The target was an FeS cluster biogenesis domain-containing protein from Bacillales.

Target sequence: MNITFTETAIDRITPLLAGDDAVLNLVFDTEDCGCSVNGVPTLWIVSKANEEKLVAETNRFTLTYKAKDEIFFEENMTIDFHEKNKSYILKSNNQIYNASMSLINKR

Starting nanobody, numbered sequentially along the chain: EVQLVESGGGLVQPGGSLTLSCAASGFTFRWYVMAWYRQAPGKKRELVAFIQGGGYTDYMDSVKGRFTISRDNAKNSVYLQMNSLRAEDTAVYYCAAQEYRSNMPSWGQGTLVTVSS

Co-folded model of the target and the binder:
Amino acid sequence: MNITFTETAIDRITPLLAGDDAVLNLVFDTEDCGCSVNGVPTLWIVSKANEEKLVAETNRFTLTYKAKDEIFFEENMTIDFHEKNKSYILKSNNQIYNASMSLINKR
Amino acid sequence: EVQLVESGGGLVQPGGSLTLSCAASGFTFRWYVMAWYRQAPGKKRELVAFIQGGGYTDYMDSVKGRFTISRDNAKNSVYLQMNSLRAEDTAVYYCAAQEYRSNMPSWGQGTLVTVSS
């Protein structure tokens, strides 16, 4: 999995990752949590990735995801931030995964 | 129920222009992301452009500067202005409507664009 953050997303997220132990987690699965809408990805800030998650290749941040969620995503995706809407977009060249994606602090 | 009707496809010479239109009904138009996709023969369908209710737009790299997506929320319509058309733009173009917090678009029937001499 390869995730490209746009400049606007980088500028927005960088100050939110205070400290050296925070990483991003891309959440799709609602069966284990009950806090996500089924089939709608959400981005979490979490304390340090654990060994049971995979690490995506990115152009900036450390981003993790559950191995079982990999089949719901594509190899190449983009995370952008809409200044006007104050929300994120997760998309690829082929589809829009979430046009109003939240970033939730779970640290 | 979502209904999407595309129009404006046709045959055009390289370097020419076309405007695609999509009339939408059966949903609250301003709460949906509107998009154009295209599918060339033997290829996967690809996202060409999308536009949000507030006017935010995005484009695939190969059409940036040539294509412009727009919407008219009063008329429940979305448009794709295609300029400087190339042979590789030949495809069936689909209008799509998608809720913001969804990965499941609703599709139109498509309109054929052929770019040929």

All structures and changes in binding described here were computed predictions, and none was measured in the lab.

The first design, V33F with R101T, showed a large loss in predicted affinity. The binder's Val33, in CDR1, had only grazed target Ile96 and Ala99, while its Arg101, in CDR3, had hydrogen-bonded to the target's Ser102 and Ser100 backbone. The variant could not be placed reliably, and the two mutations could not be judged apart.

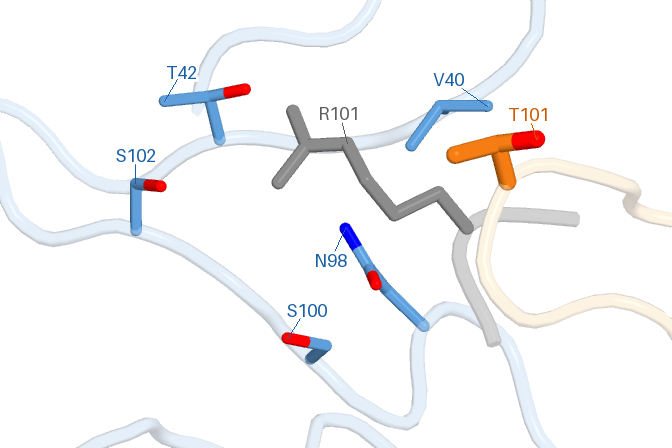
R101T laid onto the earlier pose, with the old side chain gray, the new one orange, and target residues including Val40, Ser100 and Ser102 blue. Only one of the repeated predictions is pictured each time, with dashes for its possible hydrogen bonds; the description keeps to bonds found in a majority of the models.

When Q98H was put into CDR3, predicted affinity fell sharply. The binder's Gln98 had hydrogen-bonded to the backbone of target Ile96. No dependable pose emerged, but a histidine ring may lack the reach and flexibility that let glutamine meet that backbone.

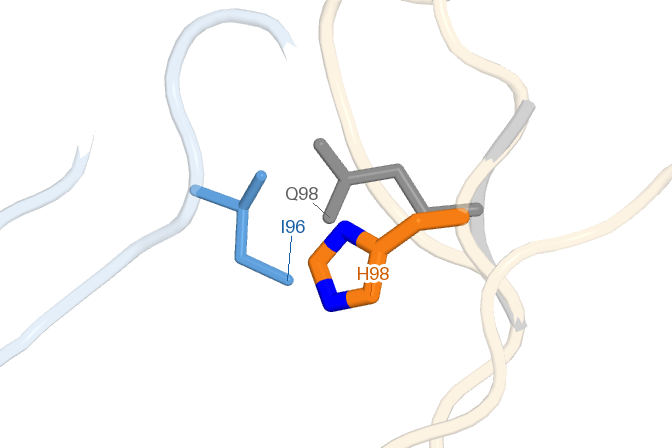
Q98H laid onto the earlier pose, beside target Ile96.

It seemed that Y56T, placed in CDR2, was strongly unfavorable to predicted binding. The binder's Tyr56 had lain against target His82 and Ile89 and hydrogen-bonded to target Asp80. The new complex was uncertain, though threonine was probably too short to cover those strand residues, despite keeping a hydroxyl.

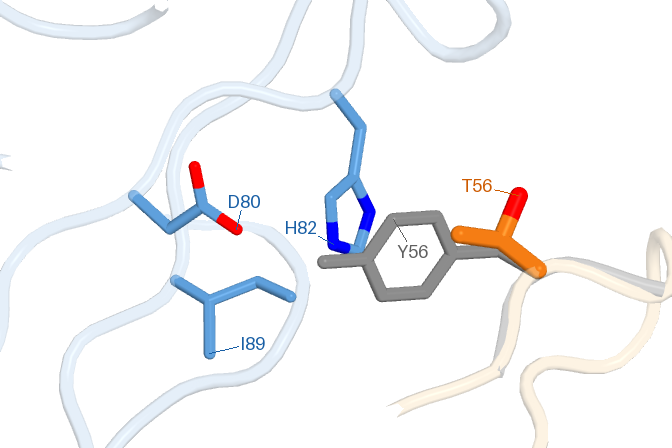
Y56T laid onto the earlier pose, with target Asp80, His82 and Ile89.

Variant Q98Y gave a large loss in computed affinity and no trustworthy pose. Tyrosine, like histidine, can form hydrogen bonds, so the link from binder Gln98 to the target's Ile96 backbone presumably depended on shape as well as polarity.

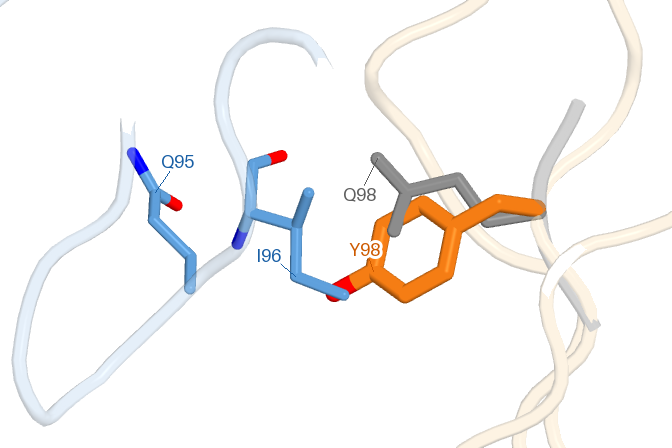
Q98Y superimposed on the earlier pose, near target Gln95 and Ile96.

When Y56N and N103P went in together, predicted affinity dropped steeply. The binder gave up the ring that had covered target His82 and Ile89, along with the CDR3 asparagine that had rested on target Tyr97. Proline may also have constrained the loop, but the model was too uncertain to show this.

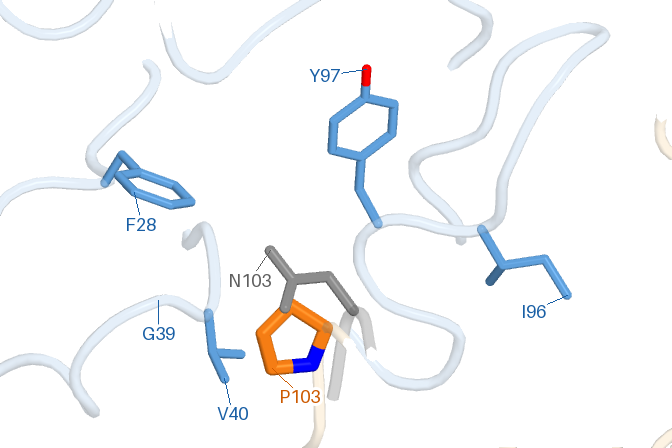
N103P laid onto the earlier pose, with target Phe28, Ile96 and Tyr97.

Placed in the starting sequence, N103M appeared strongly favorable to predicted binding. Whereas binder Asn103 had packed only against target Tyr97, methionine also reached target Phe28. A long, flexible, nonpolar side chain suits such aromatic neighbors, which likely explained the gain, even though framework Leu47 of the binder lost its contact with target Ile96. This design became the baseline.

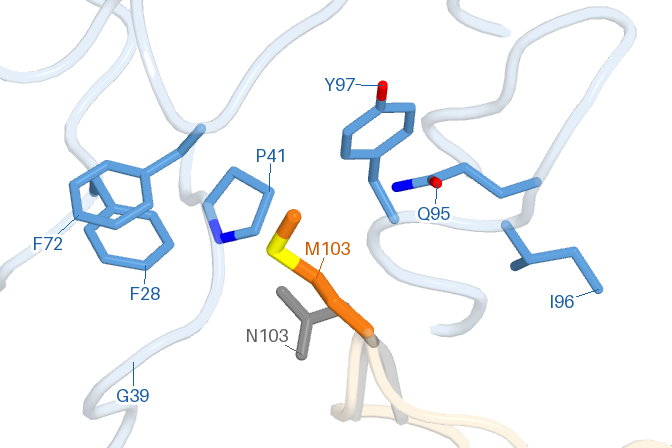
N103M among target Phe28, Pro41, Phe72 and Tyr97.

Variant M103T brought a large loss in predicted affinity against that baseline. Threonine still touched target Tyr97 but fell short of Phe28, much as asparagine had. This supported the idea that methionine's advantage lay in spanning the aromatic pair.

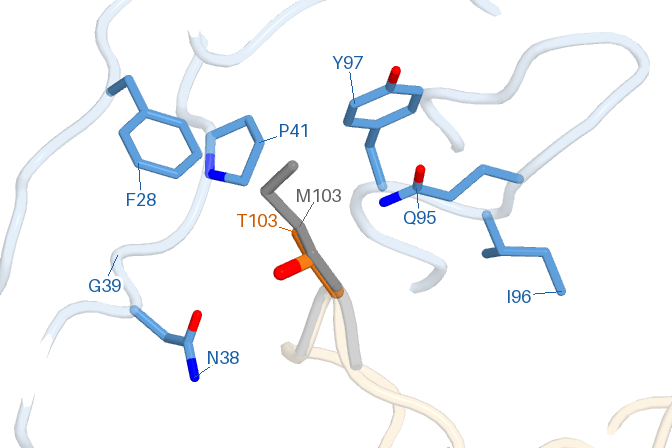
M103T with target Phe28, Pro41 and Tyr97.

When R101K and S102G were put into CDR3, modelled affinity fell. Lysine kept the hydrogen bond to the target's Ser100 backbone, glycine lost only a glancing contact with target Val40, and binder Leu47 regained its packing against target Ile96. These contacts did not readily explain the decline, although glycine may have loosened the loop.

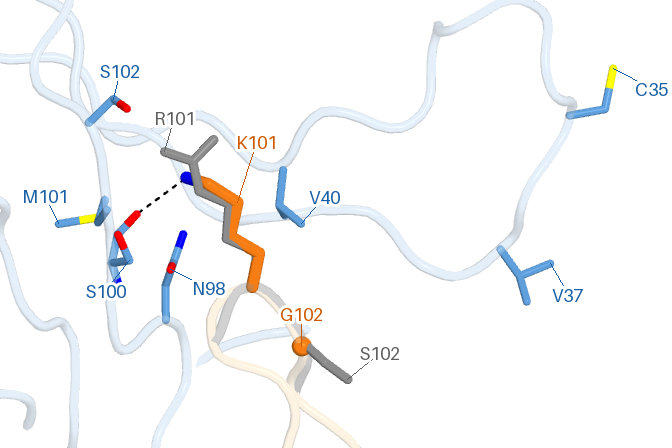
R101K and S102G near target Val40, Asn98, Ser100 and Ser102.

It seemed that Q98Y with Y100P was very unfavorable to predicted binding. The binder's Tyr100, in CDR3, had packed against target Ala99 and Ser100 and made a main-chain hydrogen bond with that alanine. Proline could disturb such pairing, but there was no reliable pose, and Q98Y had already been costly alone.

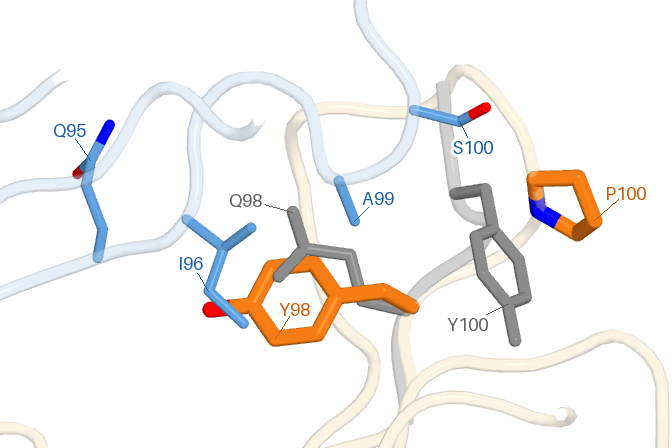
Y100P and Q98Y laid onto the earlier pose, with target Ile96, Ala99 and Ser100.

Variant S102L produced a large loss in expected affinity. The binder's Ser102 had merely brushed target Val40, Ile96 and Tyr97, so there was little contact to lose. The variant found no convincing placement; perhaps leucine needed more room than the loop allowed.

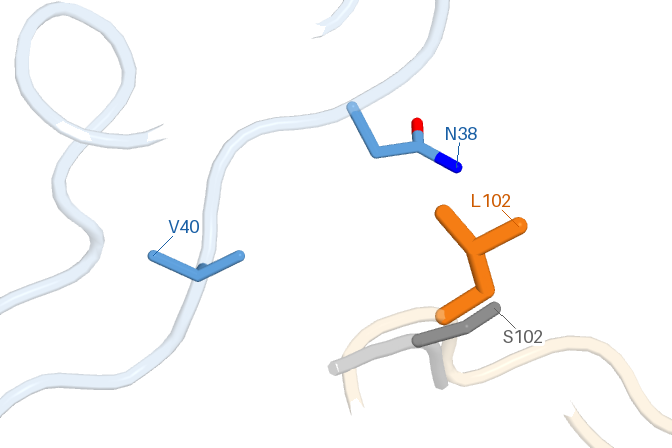
S102L beside target Asn38 and Val40.

When G54D and Y56L were put into CDR2, predicted affinity rose. Binder Gly54 had scarcely reached target Lys84, whereas aspartate packed against it and hydrogen-bonded to target His82. Binder Leu56 still lay on His82 but gave up tyrosine's contacts with target Asp80 and Ile89. An acid beside histidine and lysine plausibly outweighed that loss, though neither mutation was tested alone. Both joined Met103 in the baseline.

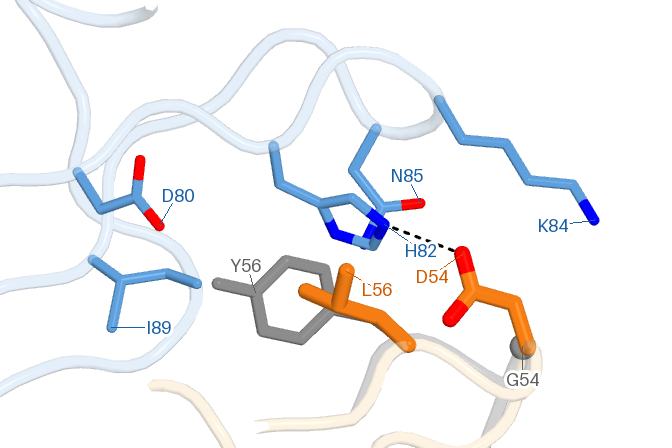
Y56L and G54D with target Asp80, His82, Lys84 and Ile89.

In this baseline, F50L with D54L looked strongly unfavorable to computed binding. The binder's Phe50, in CDR2, had packed against target Lys91 and Ile96, and leucine retained only Ile96. Binder Leu54 lost the contacts with target His82 and Lys84 and just skimmed Asn85. Either the reduced packing or the missing polar interaction could have been responsible.

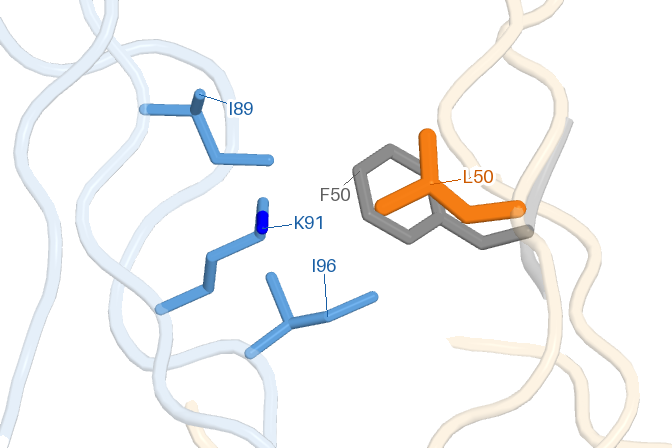
F50L with target Ile89, Lys91 and Ile96.

The design carrying R101Y and S102D suffered a large loss in predicted affinity. At binder position 101, tyrosine packed against target Val40 and Ser100 but lacked arginine's hydrogen bonds to target Ser100 and Ser102. Binder Asp102 gained a hydrogen bond to target Asn38. Elsewhere, binder Asp54 stopped packing against target Lys84, and a close approach of like charges between binder Asp58 and target Asp80 disappeared. Apparently the new interactions and this relief did not repay what was lost.

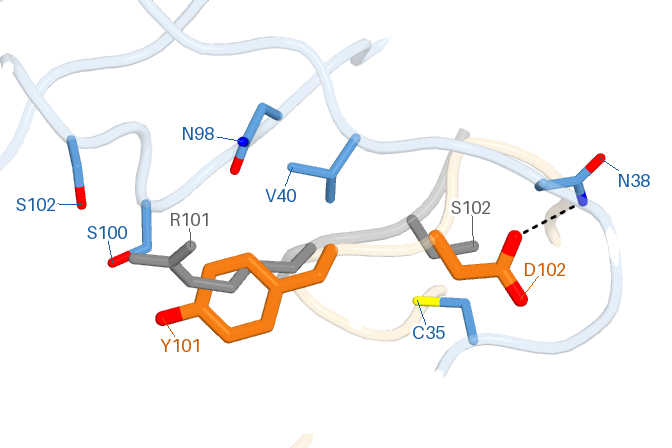
R101Y and S102D near target Asn38, Val40, Ser100 and Ser102.

When Q52F and L56Y entered CDR2, modelled affinity increased. Binder Gln52 had hydrogen-bonded to the target's His82, Asn85 and Ala99 backbone, and phenylalanine traded those bonds for packing against His82, Ile89 and Ala99. Binder Tyr56 again bonded to target Asp80 and covered His82 and Ile89. The rings may have buried this patch more fully together, but their contributions were not separated. Both mutations were carried into the baseline.

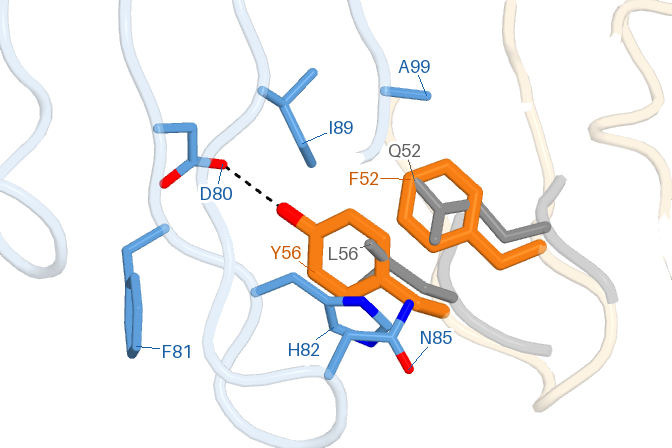
Q52F and L56Y with target Asp80, His82, Asn85, Ile89 and Ala99.

It appeared that F50I with M103V was highly unfavorable to predicted binding. Binder Phe50 had covered target Lys91 and Ile96, and binder Met103 had spanned target Phe28 and Tyr97. The shorter, beta-branched replacements probably lacked the necessary reach, although no credible pose was available to check.

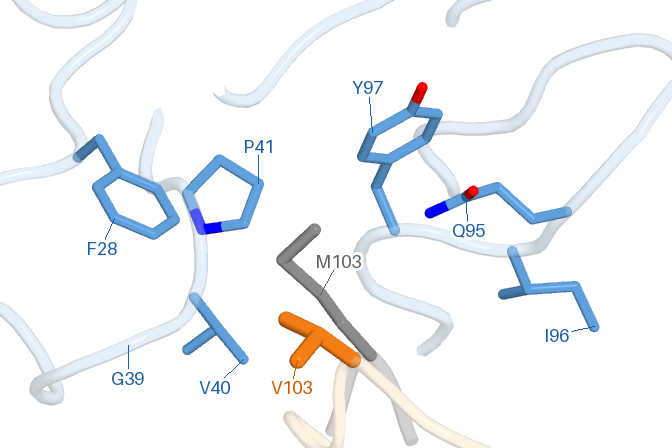
M103V superimposed on the earlier pose, with target Phe28, Pro41 and Tyr97.

Combining Q98Y with R101S gave a large loss in computed affinity. Binder Tyr98 leaned on target Ile96 without glutamine's hydrogen bond to its backbone. Binder Ser101 likewise lost the bond to the target's Ser100 backbone and made only faint contacts. The result was consistent with CDR3 relying on polar side chains that reach the main chain of this target loop.

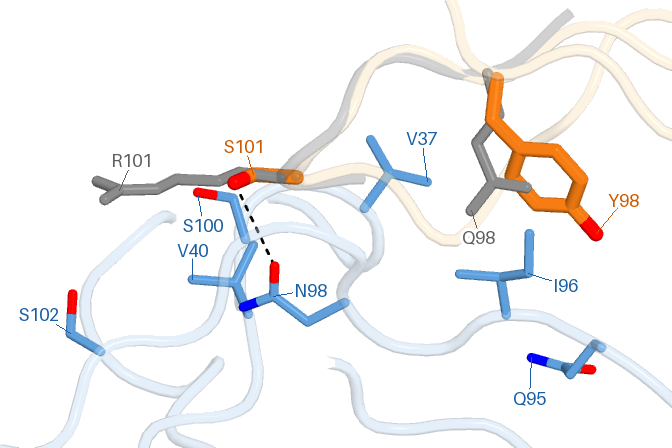
R101S and Q98Y near target Val40, Ile96, Asn98 and Ser100.

When V33I and D54S were put into the binder, predicted affinity declined. Isoleucine packed more closely against target Ile96 and Ala99 than valine had, but serine hardly reached target His82 and Lys84, and binder Tyr100 lost its packing against target Ser100. Any benefit in CDR1 seemed too small to offset those losses.

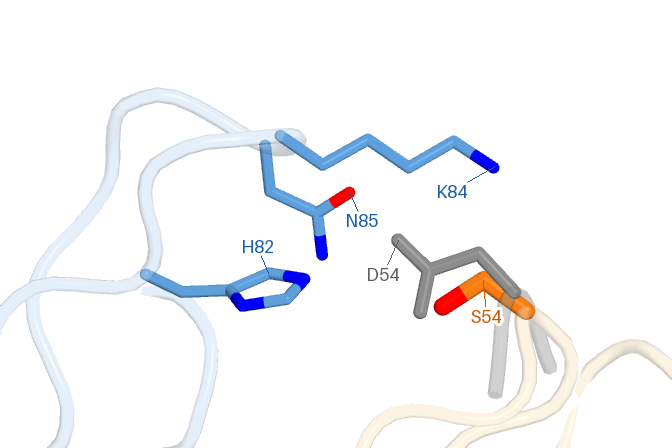
D54S with target His82, Lys84 and Asn85.

It seemed that D54N with S102W, placed in the baseline, was strongly unfavorable to predicted binding. Binder Asn54 hydrogen-bonded to target Asn85 instead of engaging His82 and Lys84, hinting that aspartate's charge mattered. Binder Trp102 only brushed target Ile96 and Tyr97 despite its bulk. Since leucine alone had been costly there, tryptophan could equally have caused the drop.

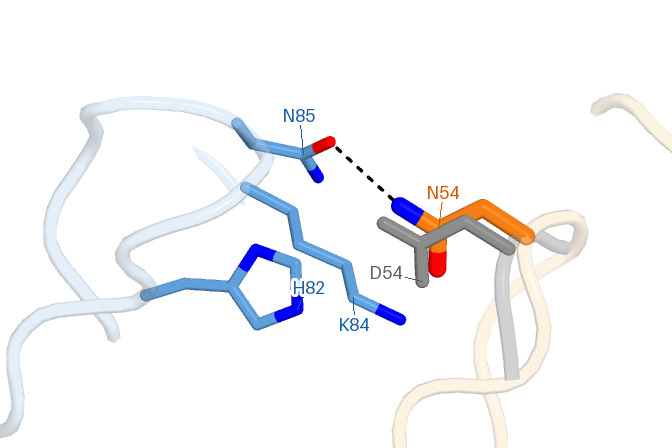
D54N beside target His82, Lys84 and Asn85.

The best design in the series carried Q52F, G54D and N103M, with binder position 56 back at tyrosine. Its predicted binding was far better than that of the start, and its interface was modelled with confidence.

Final sequence: EVQLVESGGGLVQPGGSLTLSCAASGFTFRWYVMAWYRQAPGKKRELVAFIFGDGYTDYMDSVKGRFTISRDNAKNSVYLQMNSLRAEDTAVYYCAAQEYRSMMPSWGQGTLVTVSS

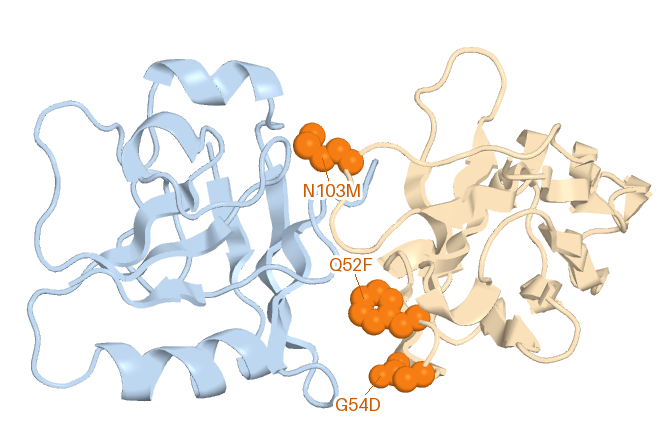
The whole final complex, with the target pale blue, the binder pale orange and the side chains that differ from the start as orange spheres.

Overall, the predictions favored a long, nonpolar side chain at binder position 103, able to reach target Phe28 as well as Tyr97. Methionine there was the only gain traced to a single mutation. The rest of CDR3 did best when it engaged the target's loop backbone, with binder Gln98, Tyr100 and Arg101 bonded to target Ile96, Ala99 and Ser100 respectively, and with serine kept at binder position 102.

In CDR2, the predictions favored aromatic rings at binder positions 50, 52 and 56, covering the target surface around His82, Ile89, Lys91 and Ile96, and an aspartate at 54 beside target His82 and Lys84, although most of that evidence came from paired mutations. The salt bridge from binder Asp58 to target Lys91 and the main-chain bond from binder Leu47 to target Asn93 also belonged to the interface, but neither position was varied. The changes to avoid in the binder, by these predictions, were rings at 98, bulk at 102, short side chains at 56 or 103 and, less certainly, replacing Phe50, Asp54 or Arg101.